# Recognizing the helices and loops of a DUF1871 protein with an antibody Fv

The site on this DUF1871 domain-containing protein from Eubacteriales poses a mixed chemical problem. Acidic side chains, which are costly to strip of water, lie among aromatic rings, small alanines and loops with exposed backbone. A binder must cover the nonpolar surface while providing for the polar groups it buries.

Target: MDDRYFRIVDRCLLDWDVMQLFPGAPQDEYEAEAYAIAARLPDCRCESDVQQCLYEVFAAAFGELAPERDACKKTAERIWAEIKA

Starting VH and VL: VH: EVQLQESGPSLVKPSQTLSLTCSVTGDSIGNSSISWIRKFPGNKLEYMGYIPTLGGVMYHPSLKSRISITRDTSKNQYYLQLNSVTTEDTATYYCARYNLPYWGQGTSVTVSS VL: DIVLTQSPATLSVTPGDSVSLSCRASQSIELLIHWYQQKSHESPRLLIKYGKFEISGIPSRFSGSGSGTDFTLSINSVETEDFGMYFCQQILAGLKTFGGGTKLEIK

Predicted complex (target, then binder):
């Protein structure tokens, strides 16, 4: 797993805060999701792949409370842009 | 720094409800996701369930019919209830952060007549 | 449910030996595994996070490897303080289940 990928994803998830955990929760509450996404990033070939990855990882972690796929789009675009820079 | 402390009775009779409290400090507004885990006398660990910050609990399927995990965010407290206990529920019970290595000290519970 | 199978159940060694503990998952969990040590009357202690990442304060003789379904915790030159239980935990699914444990004991 690429350490740079983890740092990018972790920052993007913290900024997104899709589950509305902050400021109350510790800043590492998305750490497992960030590692799971970062592990899949080498297999992603476009923004849509990253979007699907976000969707699947959060669905596994949060079930029916997880964001819909469309809600993942902006964060997926940001992650893709940052890994290509 | 987050600290967790379990509390509750050390002895419960069969068929009764086990009720435990996890008190969380070091996070003043209590929005942590908390897991309940128990260790049986044979050194087996069972992940009982967790409560995410936004609600909706997830329970181990074998416990789903008799477990309840709830919280009171104003007190930074999380609660475990396990109904209809038997001697097989004798264990050390832990609360832990969902995503981090912080575990409480554990509380030993014996189910015996 | 993701089932983790740890082997061996018990491992008897002499201090100074190097050992490997196995954890196998019923489906791929990528690198999403934690390893814990638990001594009698103590809470579990995290040794390795996310398959291979070191934890501050944990001796360097502990290392993790593997991915997918097969994972290994290695202890290079076991010390007397290392005897106890070792657990793997999967962290892919929200119900973060544990393996059955390996007891490391003195021969």
């Amino acid at each position: 797993m690429d350490d740079r990928y983890f740092r990018i994803v972790d920052r993007c998830l913290l900024d997104w805060d899709v589950m509305q955990l902050f400021p109350g929760a510790p800043q590492d509450e998305y750490e497992a999701e960030a590692y799971a996404i970062a592990a899949r990033l080498p297999d992603c070939r476009c923004e849509s792949d990253v979007q699907q990855c976000l969707y699947e990882v959060f669905a596994a972690a949060f079930g029916e409370l997880a964001p819909e796929r469309d809600a993942c789009k902006k964060t997926a675009e940001r992650i893709w842009a940052e890994i290509k820079a | 720094e987050v600290q967790l402390q379990e509390s509750g009775p050390s002895l419960v009779k069969p068929s009764q409800t086990l009720s435990l409290t996890c008190s969380v400090t070091g996070d003043s507004i209590g929005n942590s996701s908390i897991s309940w885990i128990r260790k049986f006398p044979g050194n087996k660990l069972e992940y009982m369930g967790y409560i995410p910050t936004l609600g909706g609990v997830m329970y181990h399927p074998s416990l789903k019919s008799r477990i309840s995990i709830t919280r009171d965010t104003s007190k930074n407290q999380y609660y475990l209830q396990l109904n209809s206990v038997t001697t097989e529920d004798t264990a050390t019970y832990y609360c832990a952060r969902y995503n981090l290595p912080y575990w409480g000290q554990g509380t030993s519970v014996t189910v015996s007549s | 449910d993701i089932v983790l199978t740890q082997s061996p159940a018990t491992l008897s060694v002499t201090p100074g030996d190097s050992v490997s503990l196995s954890c196998r998952a019923s489906q791929s969990i990528e690198l999403l595994i934690h390893w814990y040590q638990q001594k009698s009357h103590e809470s579990p202690r995290l040794l390795i996070k996310y398959g291979k990442f070191e934890i501050s304060g944990i001796p360097s003789r502990f290392s993790g490897s593997g991915s997918g379904t097969d994972f290994t915790l290695s202890i290079n030159s076991v010390e007397t303080e290392d005897f106890g239980m070792y657990f793997c935990q999967q962290i892919l699914a929200g119900l973060k289940t544990f393996g059955g444990g390996t007891k490391l004991e003195i021969k």

All structures and binding effects here are computed, and experiments might show otherwise. Numbering is sequential along each chain, not by an antibody scheme. Binder residues carry the prefix VH or VL; all others belong to the target. The starting Fv serves as the first lead.

## VH Y98->L, VL E30->Y and VL L32->S

In CDR-H3, VH Y98 grazes E33 and A61. In CDR-L1, VL E30 forms a salt bridge with R40, and VL L32 rests against Y35 and A36.

Predicted binding is reduced, and the starting Fv stays. The variant has no reliable modelled placement, but serine plausibly leaves the helix under VL L32 poorly covered.

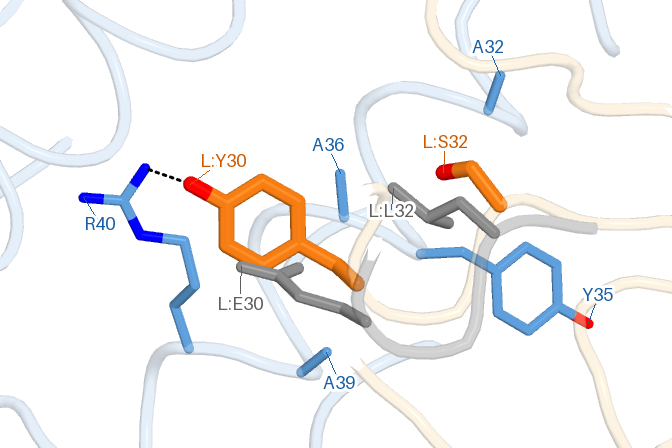
VL E30->Y and VL L32->S near Y35, A36 and R40, with old side chains gray, new ones orange and target residues blue. Each close-up shows one of several predicted models, with close polar atoms joined by dashes; only those that persist from model to model count as bonds in the text.

## VH Y98->R and VL E30->L

This variant alters two of the same residues: the tyrosine skimming E33 and A61, and the glutamate paired with R40.

The pair is predicted to be advantageous and becomes the current lead. VH R98 forms a salt bridge with E33, hydrogen-bonds to the E29 backbone and lies against F62. VL L30 covers A36 and R40. Arginine's long stem and charged tip seem suited to an acidic patch beside a ring, though the credit cannot be divided. The gain comes despite VH R97 losing its bridge to E29 and VL L32 its contact with Y35.

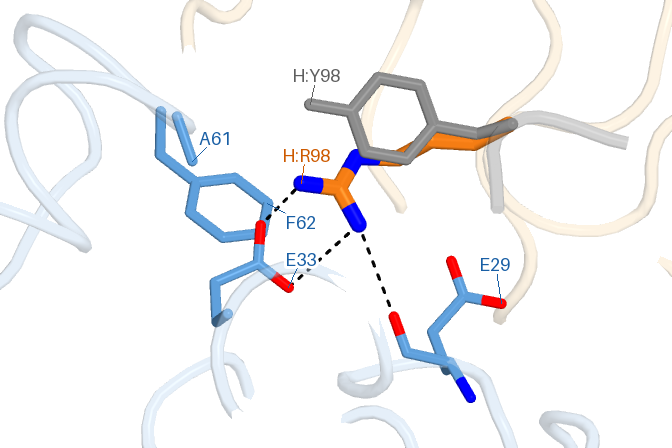
VH Y98->R with E29, E33, A61 and F62.

## VH M58->L, VL K52->T and VL G94->V

VH M58 in CDR-H2 contacts F62, VL K52 in CDR-L2 brushes M1, and VL G94 in CDR-L3 shares a backbone hydrogen bond with A60.

Predicted binding is essentially unchanged, so the lead is kept. VH L58 meets F62 and L65, VL T52 has no lasting partner, and VL V94 keeps the backbone bond while touching A61. Losses may offset these gains, including the bond from VH Y50 to the A61 backbone.

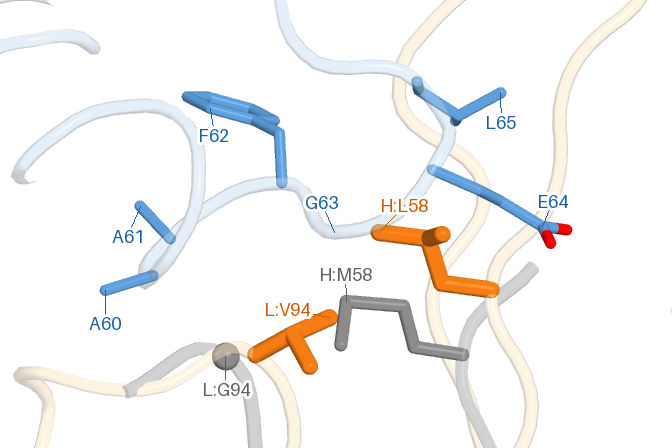
VH M58->L and VL G94->V beside A60, A61, F62 and L65.

## VH D27->P, VL L31->F and VL L32->F

VH D27 in CDR-H1 has no regular partner, while VL L31 lies against M1 and VL L32 against A36.

The combination is predicted to be severely damaging and is dropped. Its position on the target is uncertain. Adjacent phenyl rings may crowd the helix, or proline may distort CDR-H1.

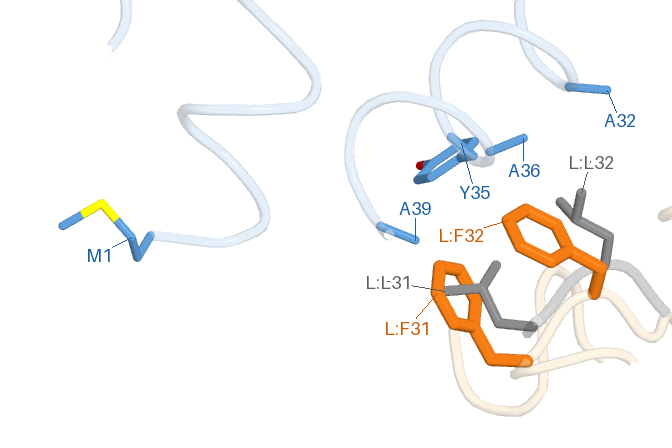
VL L31->F and VL L32->F near M1, Y35 and A36.

## VH S33->N and VH R98->S

VH S33 in CDR-H1 hydrogen-bonds to E29, and VH R98 engages the E29 backbone, E33 and F62.

Predicted binding is sharply reduced, and the lead stands. No dependable complex emerges, but serine lacks arginine's charge and reach, so the acidic patch probably goes unsatisfied. The asparagine may add to the harm.

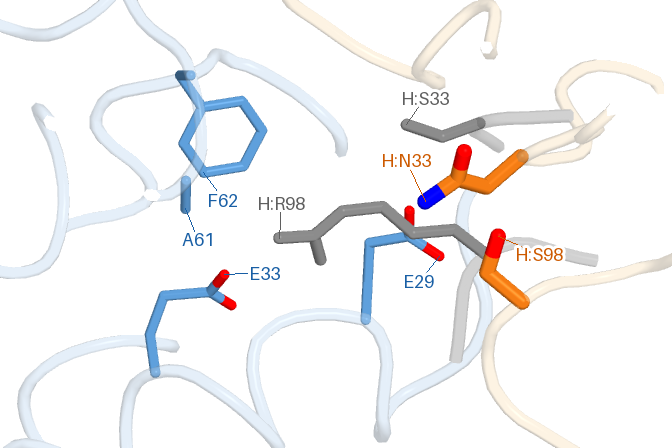
VH S33->N and VH R98->S overlaid on the lead's pose, near E29, E33 and F62.

## VH S32->R, VH G56->A and VL L32->F

VH S32 in CDR-H1 lightly touches P26, VH G56 in CDR-H2 skims L65, and VL L32 sits on A36.

These substitutions are also predicted to be strongly damaging, and none is kept. The binding mode is unresolved. VL L32->F now appears in two heavy losses, which suggests crowding, although every substitution here adds bulk.

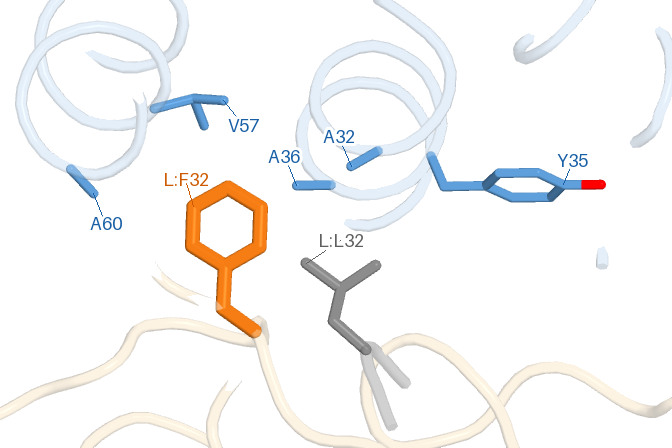
VL L32->F beside A32, Y35 and A36.

## VH N99->Y, VL A93->V and VL G94->A

VH N99 in CDR-H3 hydrogen-bonds to the E29 backbone. In CDR-L3, VL A93 grazes A60 and A61, and VL G94 bonds to A60.

The variant is set aside because predicted binding is reduced. Its docking is unclear. Since the larger valine was accommodated in place of VL G94, suspicion falls more on the other two substitutions, particularly a ring replacing a compact amide.

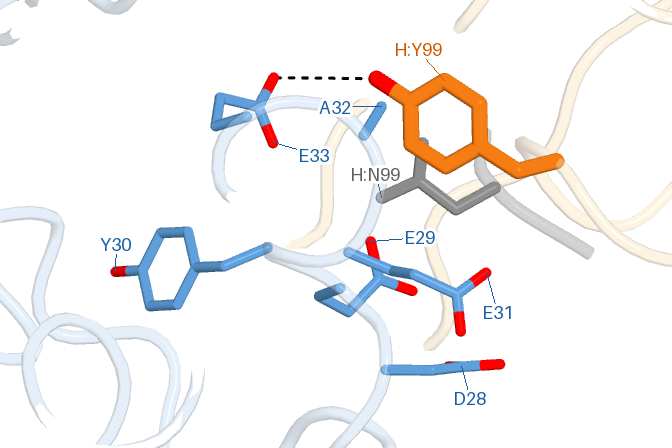
VH N99->Y among D28, E29, E31 and E33.

## VL A93->K and VL G94->T

Here only CDR-L3 changes, at the alanine skirting A60 and A61 and the glycine bonded to the A60 backbone.

The pair is predicted to be damaging and is not adopted. VL T94 keeps the backbone bond and adds another to A60, VL K93 only brushes A60, and VH N31 slips off G24. These contacts do not readily explain the loss; an added hydrogen bond need not repay the cost of displacing water.

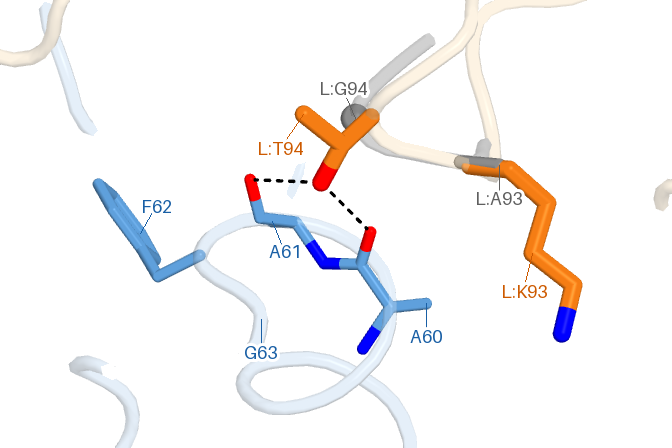
VL A93->K and VL G94->T next to A60 and A61.

## VH L54->Q and VL K49->V

VH L54 in CDR-H2 leans on Q20, and the framework residue VL K49 just reaches E31.

Predicted binding is greatly reduced, leaving the lead in place. With no trustworthy structure, the cause is open. Valine removes a positive charge near E31, and glutamine may fit the target loop poorly.

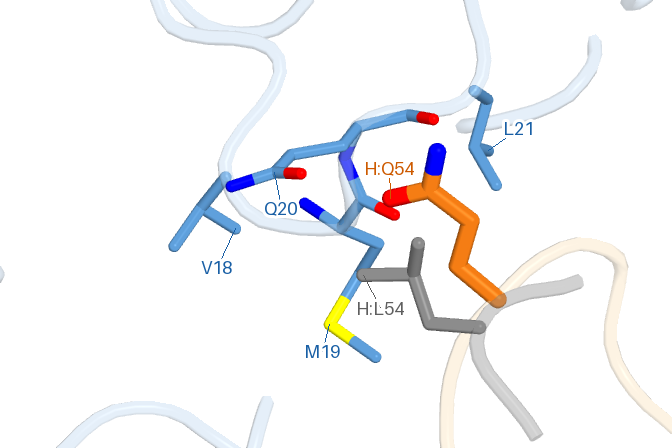
VH L54->Q overlaid on the lead's pose, beside M19, Q20 and L21.

## VH Y50->D, VH V57->I and VL L92->K

In CDR-H2, VH Y50 hydrogen-bonds to the A61 backbone and VH V57 grazes L65. VL L92 in CDR-L3 lightly meets A36, A60 and A61.

This set is predicted to be damaging and is discarded. None of the new residues holds a contact. VH T53 gains a bond to E29, but VH M58 leaves F62 amid other shifts. Aspartate is probably too short to replace tyrosine, and lysine is an unlikely partner for alanines.

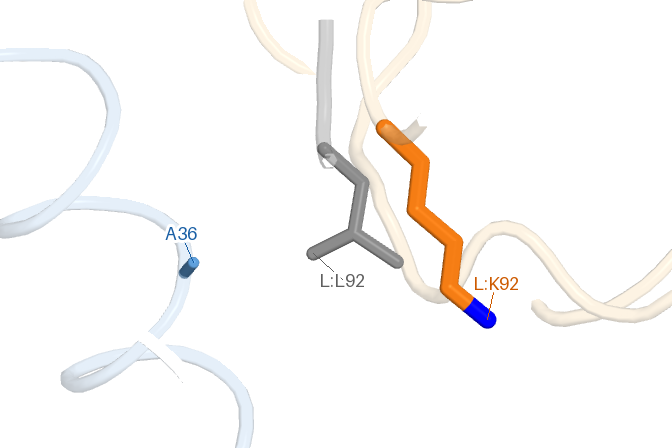
VL L92->K near A36.

## VH S33->P, VH R98->S and VL L30->V

VH S33 bonds to E29, VH R98 spans E29, E33 and F62, and VL L30 covers A36 and R40.

The lead is retained, as predicted binding is heavily reduced. The complex cannot be modelled with assurance. Proline has no hydroxyl for E29, and serine cannot pair with E33 as arginine does. Both variants that remove VH R98 also alter VH S33, so their roles remain entangled.

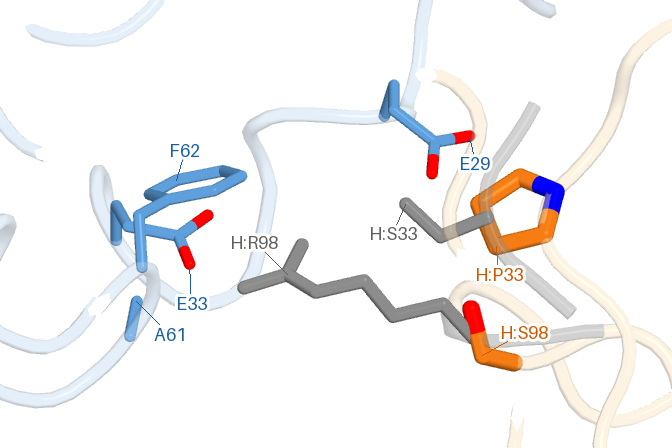
VH S33->P and VH R98->S with E29, E33 and F62.

## VH N31->D, VH N99->D and VL L31->I

VH N31 in CDR-H1 lies along G24 and A25, VH N99 bonds to the E29 backbone, and VL L31 touches M1.

Predicted binding is reduced, and nothing is carried forward. VH D31 makes a backbone bond with G24 and VL I31 moves to A39, but VH D99 merely grazes E31. VH M58 and VH R98 both leave F62. Aspartate lacks asparagine's side-chain hydrogen-bond donor, and its charge is probably unwelcome among these carboxylates.

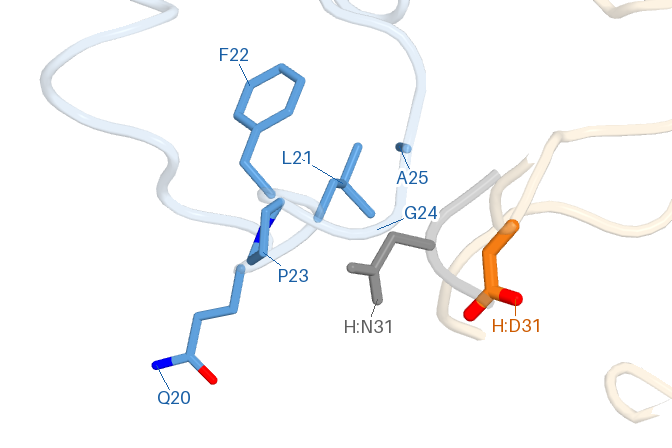
VH N31->D beside P23, G24 and A25.

## VH I29->F, VH P101->D and VL F53->K

Neither VH I29 in CDR-H1 nor VH P101 in CDR-H3 has a persistent contact. VL F53 in CDR-L2 rests on Y35.

Predicted binding is improved, and all three substitutions enter the current lead. VH F29 covers G24, where the absence of a side chain may let a ring lie close. VL K53 hydrogen-bonds to Y35, and VL K49 gains a salt bridge with E31. These gains apparently outweigh the lost bond from VH N99 to E29 and the placement of VH D101 near the like-charged D28.

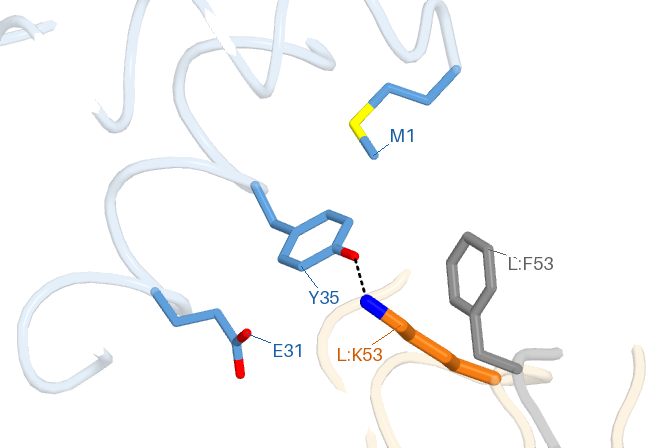
VL F53->K with M1, E31 and Y35.

## VH F29->Y, VH T53->S and VL L32->I

VH F29 covers G24, VH T53 in CDR-H2 contacts L21, and VL L32 now meets both Y35 and A36.

Though conservative, the substitutions are predicted to be damaging and are left behind. VH Y29 still covers G24, but VH S53 only skims L21 and A25, VL I32 loses Y35, and VH Y50 loses its bond to A61. Removing a methyl group and moving a branch probably loosen a close fit.

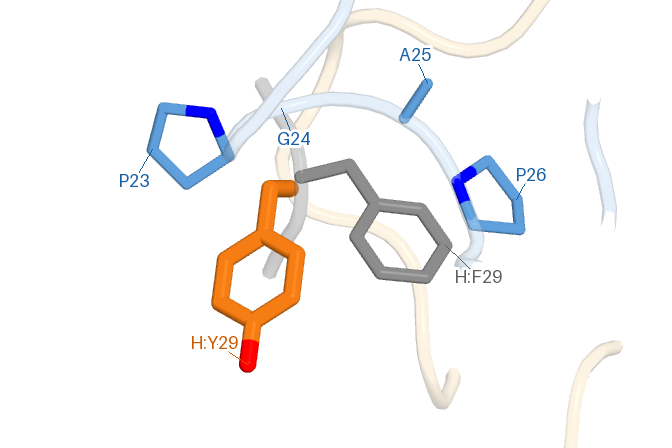
VH F29->Y against P23, G24, A25 and P26.

## VH P52->A, VL L31->N and VL L32->D

VH P52 in CDR-H2 sits against L65, VL L31 brushes M1, and VL L32 covers Y35 and A36.

Predicted binding is drastically reduced; the lead is unaltered. VH A52 and VL N31 hold no contacts, and VL D32 scarcely reaches A36. Both chains give up nonpolar surface, and a carboxylate is likely a poor cover for an alanine and an aromatic ring.

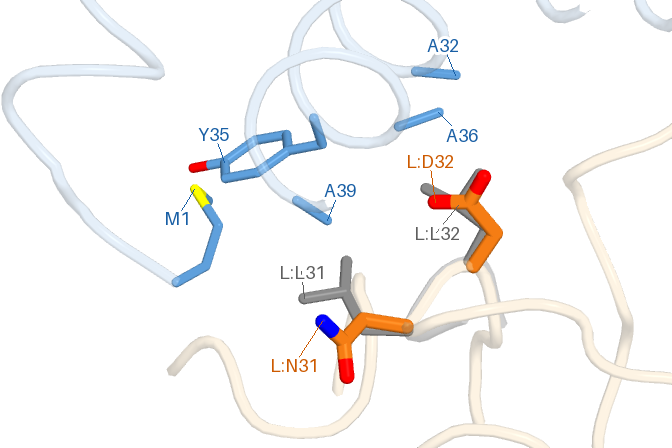
VL L31->N and VL L32->D near M1, Y35 and A36.

## VH P52->L, VH L54->N and VH M58->L

All three lie in CDR-H2. VH P52 contacts L65, VH L54 loosely touches M19, Q20 and L21, and VH M58 contacts F62.

Together they are predicted to be highly advantageous, and the variant becomes the current lead. VH L52 bridges L21 and F62, while VH N54 hydrogen-bonds to the M19 backbone and lies against L21. VH T53 gains a bond to the L21 backbone and contact with A25, and VH R98 adds a salt bridge with E29.

Leucine seems to fill a space that proline and alanine cannot, and asparagine may match the target backbone better than the longer glutamine. VH L58 only skims A61, F62 and G63 and appeared earlier in a neutral variant, so it probably contributes least.

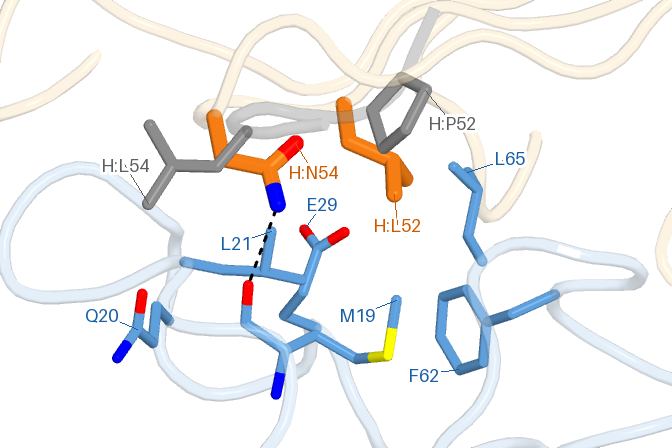
VH P52->L and VH L54->N with M19, L21, F62 and L65.

## VH R97->W, VL Y50->Q and VL K53->E

VH R97 in CDR-H3 lies on P26 and pairs with D28. VL Y50 in CDR-L2 contacts E31, A32 and Y35, hydrogen-bonding to E31 and the A32 backbone. VL K53 rests against Y35.

The variant is predicted to be very damaging and is rejected. VH W97 keeps P26 but cannot form the salt bridge, and VL Q50 and VL E53 disengage. A new bridge from VL K52 to E31 seems scant compensation for losing the tyrosine and making the binder more negative.

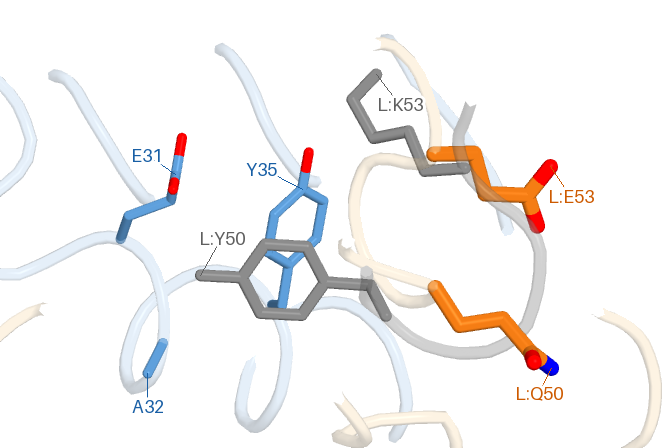
VL Y50->Q and VL K53->E beside E31, A32 and Y35.

## VH S32->A, VL I91->L and VL A93->K

VH S32 now has no stable contact. In CDR-L3, VL I91 grazes A32, and VL A93 grazes A60 and A61.

The substitutions are predicted to be tolerated, without a gain that would replace the lead. VL L91 settles onto A32, while VH A32 and VL K93 remain peripheral. That lysine is accepted here hints that threonine drove the earlier loss with VL G94->T, although the lead has since changed.

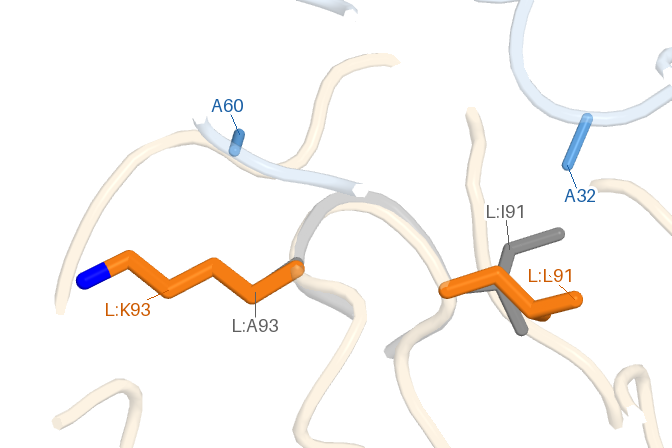
VL I91->L and VL A93->K with A32 and A60.

## What this target wants from a binder

The best design carries VH I29->F, VH P52->L, VH L54->N, VH M58->L, VH Y98->R, VH P101->D, VL E30->L and VL F53->K. Its predicted binding is greatly improved over the start, with a confidently modelled interface.

Final VH and VL: VH: EVQLQESGPSLVKPSQTLSLTCSVTGDSFGNSSISWIRKFPGNKLEYMGYILTNGGVLYHPSLKSRISITRDTSKNQYYLQLNSVTTEDTATYYCARRNLDYWGQGTSVTVSS VL: DIVLTQSPATLSVTPGDSVSLSCRASQSILLLIHWYQQKSHESPRLLIKYGKKEISGIPSRFSGSGSGTDFTLSINSVETEDFGMYFCQQILAGLKTFGGGTKLEIK

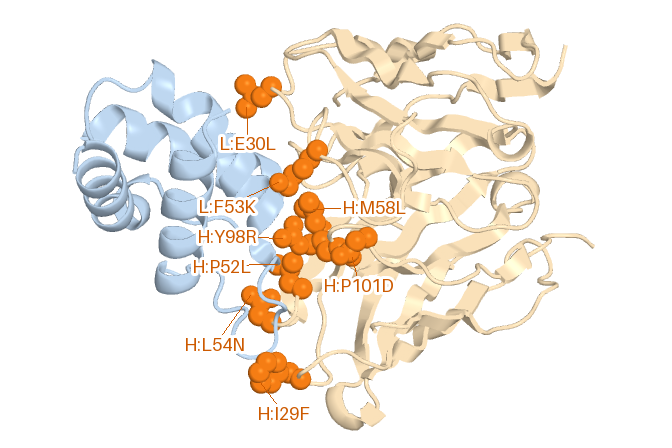
The final complex, with the target pale blue, the binder pale orange and side chains that differ from the start as orange spheres.

The predictions favor positive charges and hydrogen-bond donors at the acidic stretch: VH R97 for D28, VH R98 for E29 and E33, VH S33 for E29, and VL K49 for E31. Along the neighboring loop, they favor VH F29 over P23 and G24, VH L52 between L21 and F62, and the short polar VH T53 and VH N54 against the backbone.

The helix bearing Y35 and A36 appears to suit leucines at VL 30, 31 and 32, with VL Y50 supplying both a ring and a hydroxyl. VH Y50 and VL G94 secure the backbone at A61 and A60.

Because substitutions came in groups, these preferences are inferences. The predictions argue against shortening VH R98, removing VH R97 or VL Y50, and changing the shape or polarity of VL L32. They also discourage new carboxylates at contact positions, although the more peripheral VH D101 survives near D28.